Side-chain replacements in a nanobody against a Psychrobacter phospholipid-binding protein

Target, a phospholipid-binding protein from Psychrobacter: MAKKVPEGQQCLNYNGKSPATPSMTVSNIPTGAESLVFVYNDVSNKRMQHGGHGIVEFALPEGATSAEVPRVFGHTYEVPVGIEMVAEYRNRKGEAGGAYKPPCSGGKNHLYTVDVQAWQGDSVLAETTVEMGRY

Starting binder, a 121-residue nanobody (VHH): QVQLVESGGGLVQAGGSLRLSCAASGFNVRDNTMRWYRQAPGKEREWVAAIIGDSGYTYYADSVKGRFTISRDNAKNTVYLQMNSLKPEDTAVYYCNVFVFDPGGRLYKYWGQGTQVTVSA

Co-folded model of the target and the binder:
Amino acid sequence: MAKKVPEGQQCLNYNGKSPATPSMTVSNIPTGAESLVFVYNDVSNKRMQHGGHGIVEFALPEGATSAEVPRVFGHTYEVPVGIEMVAEYRNRKGEAGGAYKPPCSGGKNHLYTVDVQAWQGDSVLAETTVEMGRY
Amino acid sequence: QVQLVESGGGLVQAGGSLRLSCAASGFNVRDNTMRWYRQAPGKEREWVAAIIGDSGYTYYADSVKGRFTISRDNAKNTVYLQMNSLKPEDTAVYYCNVFVFDPGGRLYKYWGQGTQVTVSA
Repeated sequence: MAKKVPEGQQCLNYNGKSPATPSMTVSNIPTGAESLVFVYNDVSNKRMQHGGHGIVEFALPEGATSAEVPRVFGHTYEVPVGIEMVAEYRNRKGEAGGAYKPPCSGGKNHLYTVDVQAWQGDSVLAETTVEMGRY
Repeated sequence: QVQLVESGGGLVQAGGSLRLSCAASGFNVRDNTMRWYRQAPGKEREWVAAIIGDSGYTYYADSVKGRFTISRDNAKNTVYLQMNSLKPEDTAVYYCNVFVFDPGGRLYKYWGQGTQVTVSA
């Protein structure tokens, strides 16, 4: 059974309740990583692949091998301490922007993922893709 | 080829102002989030300000809010940092930064070489 997006974590257009990115603890961070970049995707929608739901960067403390990453609330440009926007989410004409767009398919069972990249300078030291769920 | 060149740094007395420029080539500043960072001697590099590519939305670190303004001129492909009410604590090398997607969706990060700002008491 495929994982589902928790009720209330979908976009506000479909009755989300303070929707935000999933809580995430990232472990086994490669030595020398300076930040983590999170690329939020709807892989079932070609226009929303490669960060269509937003891209943020989290600054790592020097020497960190694990991190608890703050949740980023949907539908707002406000981001928590330690998080910076790399790209706002893609919008239809006339929609409000922000750092993170929660799942917004209208219940069409789209698959949502996040790519987690560990960066040092200009280099990606490691990358993994985590399934957020279907909605 | 992506290139970022900062300019406009210098020596200024506390309370003074400077305007930094970041001239960009190889991508359009309109389409990409442009960020300013700074690094003081013996400290980690810290984020200062950003301007979001599509929307032009701006946001700032608490330490500079109300004193610094980020802006852009898309026709000149240049981002600015207007720094007012400068304090000695603002002394640092200032860097601009961008993430750029290639056509295949791969993300690249670029930094400029920096410009020195020194604020005397």

The site spans target strand residues, including V37, I55, E57, E84, M85, V86 and W119, and loop residues, including H50, Y77 and E88. The binder's CDR2 lies against Y77, M85 and E88, its CDR1 reaches E57, E84 and V86, and its CDR3 covers V37, I55, E57 and W119. Both chains are numbered sequentially, without an antibody numbering scheme. All structures and binding outcomes here are computed, with no measured affinities behind them. Each variant is compared with the template, the best design up to that point.

Relative to the starting template, L107Y is predicted to bind worse. In CDR3, L107 rests on target W119, whereas the tyrosine lies against target I55. Binder F99 also loses W119, and binder F101 loses I55. The larger ring appears to displace its neighbors, and the replacement is dropped.

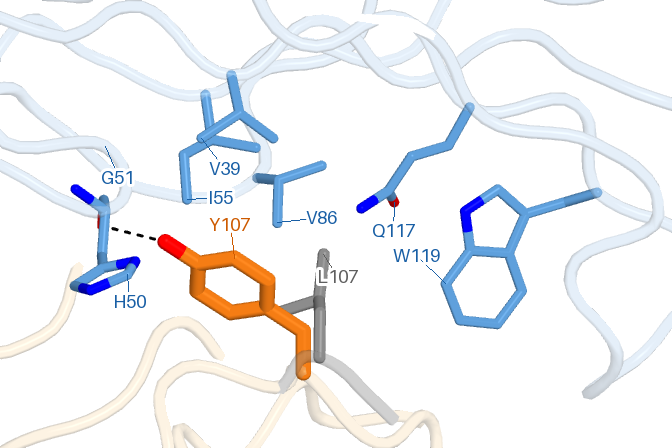
L107Y near target I55 and W119, with the old side chain in gray, the new one in orange and target residues in blue. Throughout, dashed lines are the polar contacts of just the one model drawn; the description keeps to bonds found in a majority of the models.

With I52M, the target is predicted to find a tighter partner. This CDR2 position keeps its contacts with target M85 and E88 and adds Y77, plausibly because unbranched methionine reaches farther than isoleucine. Binder D54 gains a backbone hydrogen bond to target E88, while binder Y59 trades its hydrogen bond to the M85 backbone for contact with target V79. I52M enters the template.

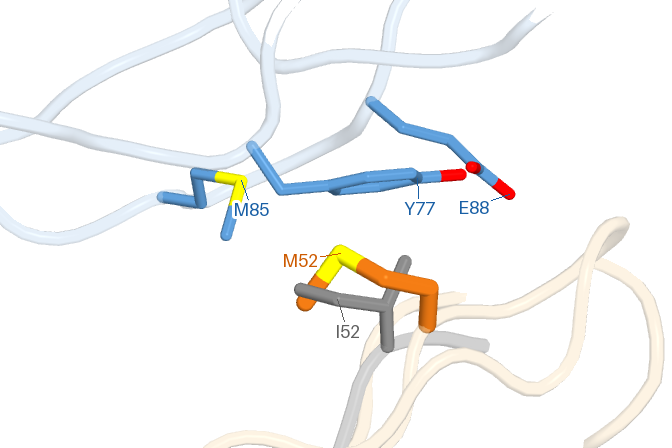
I52M with target Y77, M85 and E88.

For Y108M, predicted binding holds steady. Either side chain at this CDR3 position only grazes target W119, so little seems to be at stake. Binder M52 loses target Y77 and binder Y59 loses target V79 without evident cost, a caution against resting an explanation on one contact. The template is unchanged.

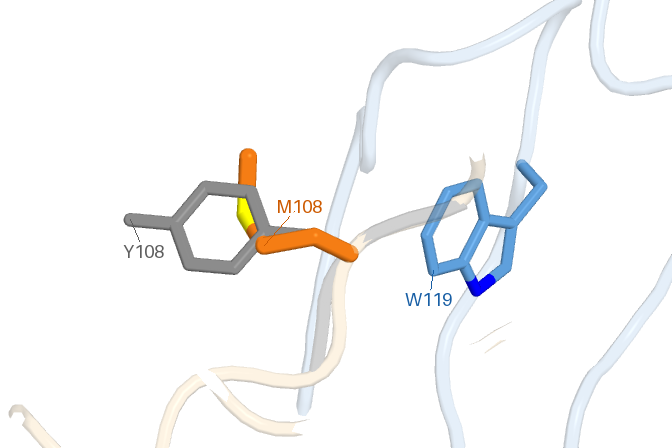
Y108M beside target W119.

With Y57K+G105R, modelled binding gets much worse. In the template, Y57 in CDR2 lies against target Y77, and G105 in CDR3 just brushes target H50. The variant yields no reliable model of the complex, so its contacts cannot be read. Losing an aromatic ring or crowding a glycine position could each be responsible, and neither replacement is kept.

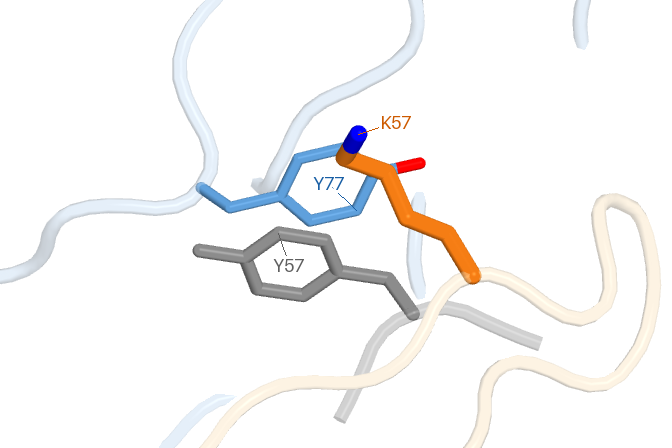
Y57K with target Y77.

Variant Y57S has far lower predicted affinity than the template. Serine scarcely reaches target Y77, and binder M52 and S55 lose their contacts with that residue too. Binder D54 loses its backbone hydrogen bond to target E88. Although binder Y59 picks up Y77, the ring at 57 appears necessary to seat CDR2 as a whole, and it is retained.

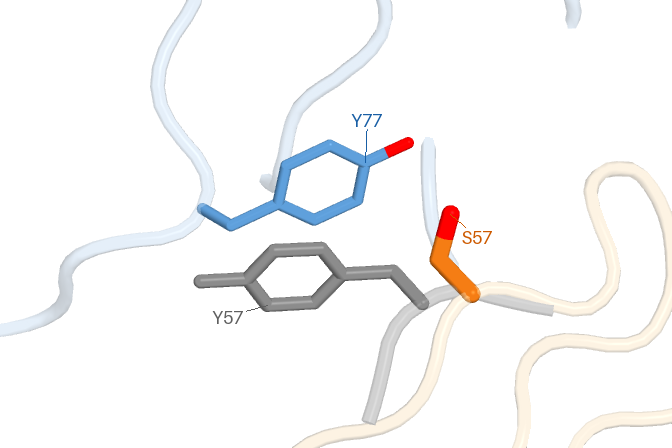
Y57S with target Y77.

T33P+Y57R makes the binder much less sticky toward the target in the model. In CDR1, proline touches target V86 and A87 but cannot donate the hydrogen bond that T33 makes to the V86 backbone. Arginine at 57 still meets target Y77, yet binder M52 and S55 lose their hold on it. Either replacement could account for the loss, and both are discarded.

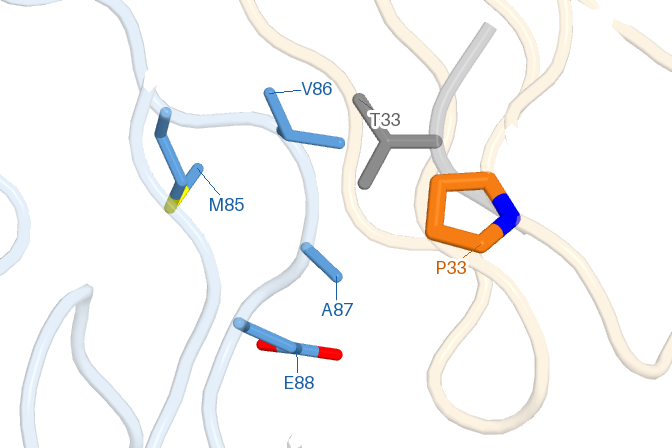
T33P with target M85, V86, A87 and E88.

Y57M is expected to bind worse than the template. Methionine preserves contact with target Y77, and binder Y59 shifts from target V79 to Y77. The predicted penalty is smaller than with serine, suggesting that a flexible nonpolar chain partly substitutes for a flat ring. Y57 stays.

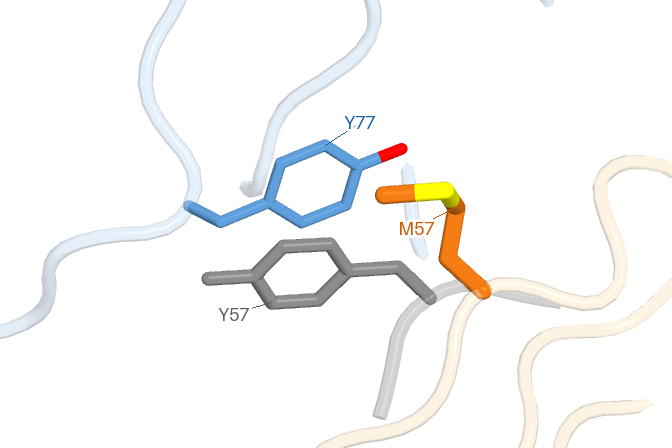
Y57M with target Y77.

Given M52L+D54K, the target is expected to find an essentially unchanged partner. Leucine meets the same target residues as methionine, Y77, M85 and E88. Lysine at 54 only skims E88, forming no salt bridge and losing the backbone hydrogen bond. Binder Y57 and Y59 gain contacts with target M85, while binder S55 loses its bond to Y77 and binder L107 leaves W119. These changes may offset one another, and the pair is not adopted.

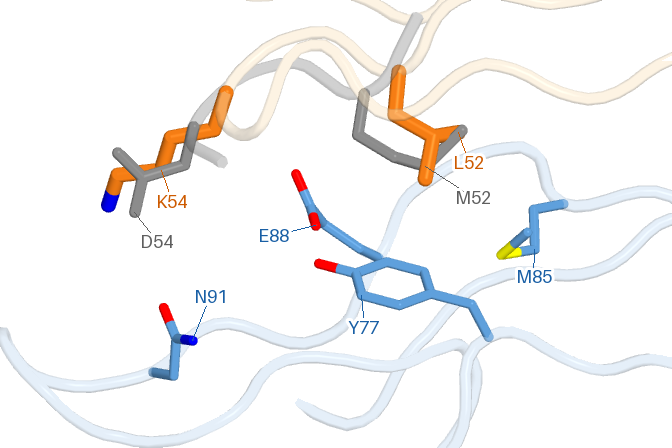
M52L+D54K with target Y77, M85 and E88.

For S55D+Y108W, predicted binding deteriorates sharply. In CDR2, S55 hydrogen-bonds to target Y77 and E88. Aspartate keeps the bond to Y77 and the backbone bond to E88, but replaces the side-chain bond to E88 with a close approach of two negative charges. Tryptophan at 108 remains marginal to target W119, and binder F99 loses target V37. Repulsion is the likelier cause, although S55D is not tested alone. Neither is carried forward.

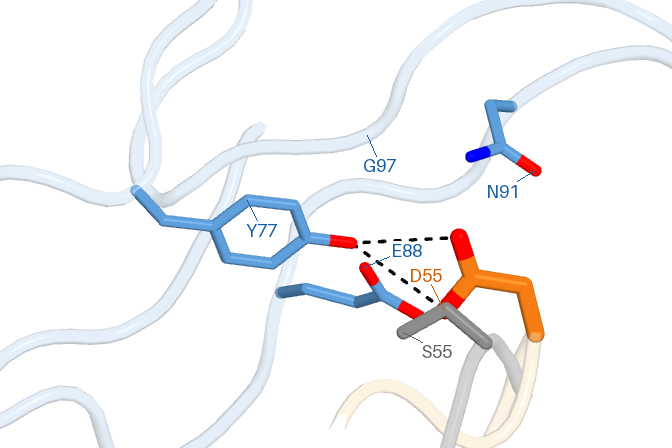
S55D with target Y77, E88, N91 and G97.

With D54K+Y59D, modelled binding gets better. Lysine at 54 keeps the backbone hydrogen bond to target E88 and removes a negative charge from its vicinity. Aspartate at 59 gives up the tyrosine's contacts with target V79 and M85 and finds no stable partner, while binder K109 gains target D122. The contacts do not clearly explain the improvement, and neither replacement can be credited alone. Both join I52M in the template.

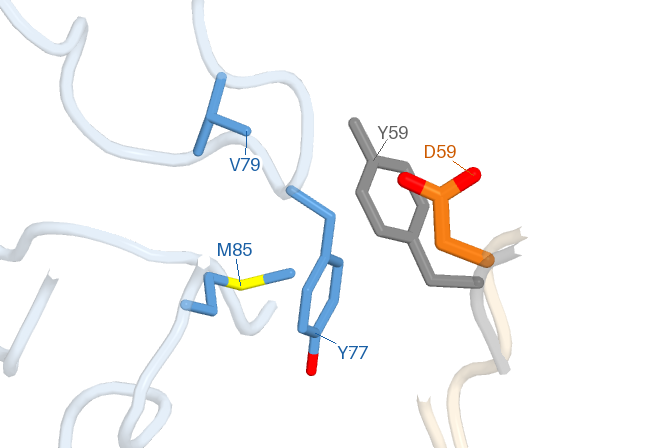
Y59D with target Y77, V79 and M85.

Variant Y57F has predicted affinity similar to that of the new template. Phenylalanine lies against target Y77 and M85 just as tyrosine now does, and the only contact lost is between binder K109 and target D122. The ring thus appears to matter more than its hydroxyl. The template keeps tyrosine.

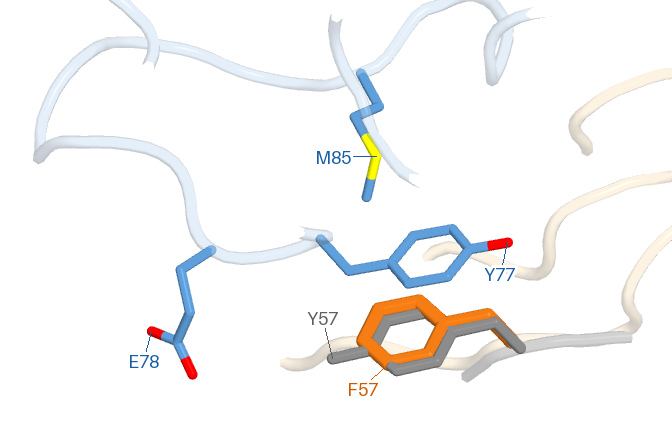
Y57F with target Y77, E78 and M85.

K109P leaves the binder far less sticky toward the target in the model. This CDR3 lysine forms a salt bridge with target E57 and a hydrogen bond to the backbone of target G121. Proline still touches target W119 and D122 but makes neither polar interaction, and it may also distort the loop. A new salt bridge from binder R106 to target E127 evidently does not compensate, so K109 is retained.

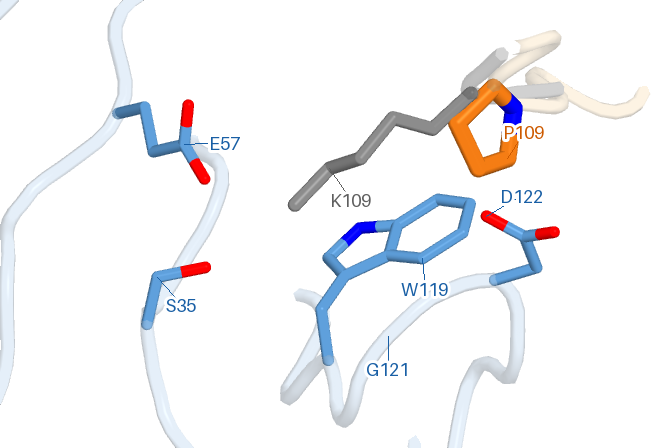
K109P with target E57, W119, G121 and D122.

Relative to the template, R35M+Y57F is predicted to bind worse. R35 in CDR1 forms salt bridges with both target E57 and E84, whereas methionine offers only nonpolar contact with target V86. Binder D59 also comes close to the like charge of E84. Phenylalanine at 57 keeps target Y77 and M85 and makes little difference alone, which points to R35M as the cause. The pair is dropped.

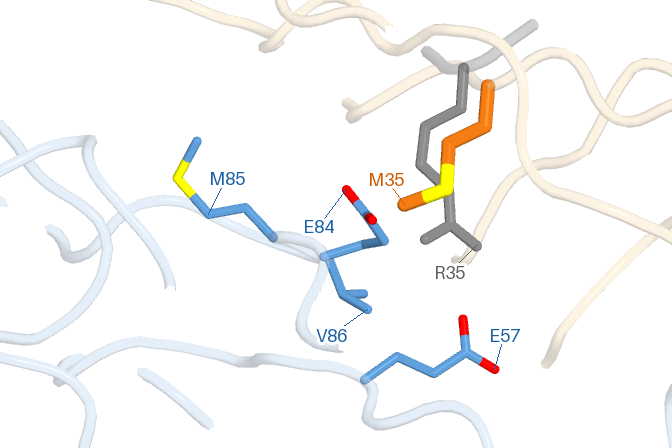
R35M with target E57, E84, M85 and V86.

With L107A, the target is predicted to find a looser partner. In this template, L107 lightly touches target V37, Q117 and W119, while alanine settles against W119. Binder G104 gains a backbone hydrogen bond to target H50, but binder F101 loses contact with H50. Since tyrosine also fares worse at 107, a medium-sized side chain may best preserve the arrangement of CDR3. Leucine stays.

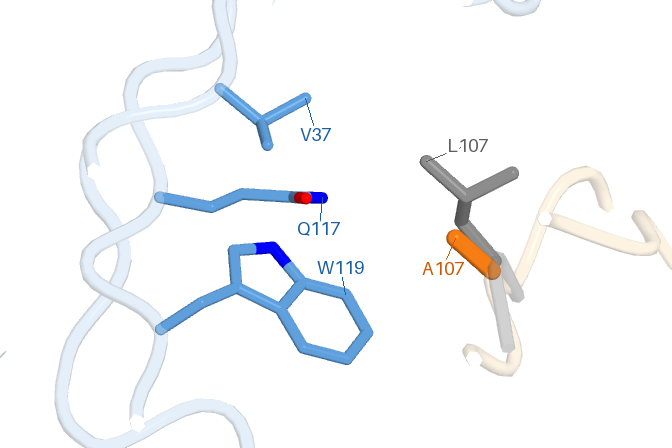
L107A with target V37, Q117 and W119.

For Y57L+K109M, predicted binding deteriorates severely. The variant removes both the ring that meets target Y77 and M85 and the charge that pairs with target E57. No dependable binding geometry emerges, so new contacts cannot be assigned. The result agrees with earlier losses at both positions but does not apportion the damage. The template stands.

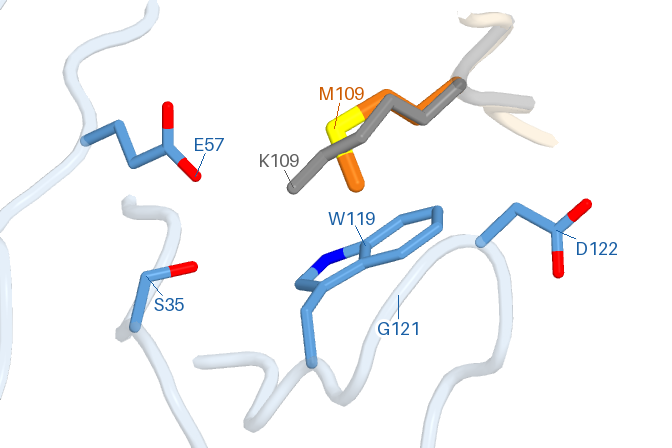
K109M with target E57, W119, G121 and D122.

With M52Y, modelled binding gets worse. Tyrosine retains only target M85 of the three residues that methionine touches, losing Y77 and E88. Farther away, binder F99 loses target E57, and binder W111 gains a hydrogen bond to target D122 as binder K109 leaves it. A rigid ring seems to fit poorly here and may shift the binder, so M52 is kept.

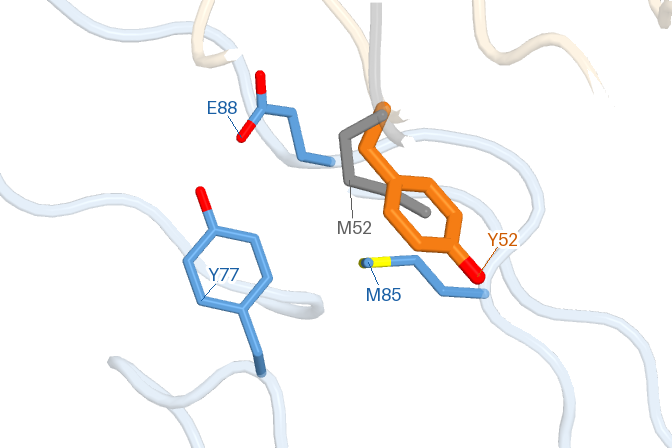
M52Y with target Y77, M85 and E88.

Variant F101L has higher predicted affinity than the template. In CDR3, phenylalanine touches target H50 and I55, whereas leucine keeps H50 and binder L107 takes over I55. The smaller side chain may let the two leucines share this surface more comfortably. F101L enters the template.

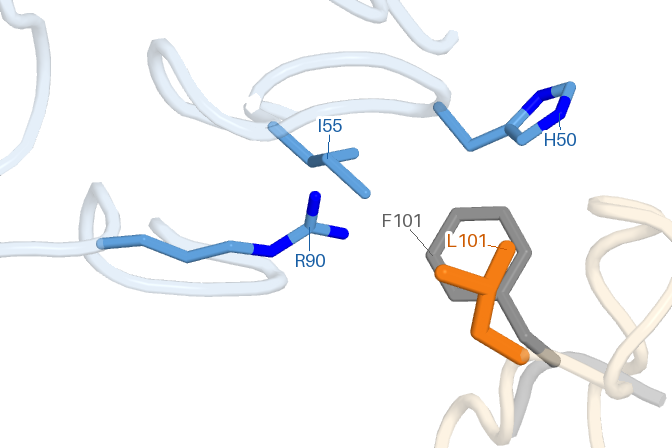
F101L with target H50, I55 and R90.

The best design overall is I52M+D54K+Y59D+F101L, which has a confidently modelled interface and is predicted to bind far better than the starting binder.

Final binder sequence: QVQLVESGGGLVQAGGSLRLSCAASGFNVRDNTMRWYRQAPGKEREWVAAIMGKSGYTDYADSVKGRFTISRDNAKNTVYLQMNSLKPEDTAVYYCNVFVLDPGGRLYKYWGQGTQVTVSA

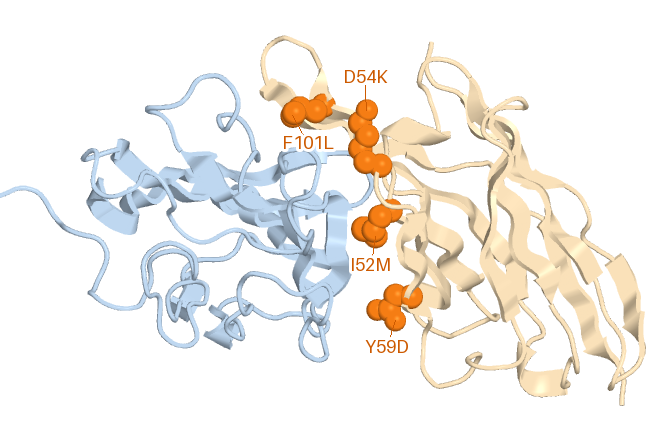
The whole final complex, with the target in pale blue, the binder in pale orange and side chains that differ from the start as orange spheres.

The predictions favor a binder that answers the target's acidic strand residues with positive charge: binder R35 against E57 and E84, and binder K109 against E57. Around target Y77, M85 and E88, they favor an aromatic ring at binder position 57, methionine or possibly leucine at 52, and the small, neutral hydrogen-bonding serine at 55. Binder K54 and D59 are supported only as a pair. In CDR3, leucines at 101 and 107 suit target H50 and I55, while position 108 appears peripheral. Binder T33 bonds to the backbone of target V86, Y37 and W47 meet target E84, and F99 covers target V37, E57, V86 and W119, although none of these is varied alone.

The predictions argue against removing the ring at binder position 57, neutralizing 35 or 109, placing tyrosine at 52 or 107, or shrinking 107 to alanine. With less certainty, they also disfavor proline at 33 and an acidic side chain at 55, beside target E88.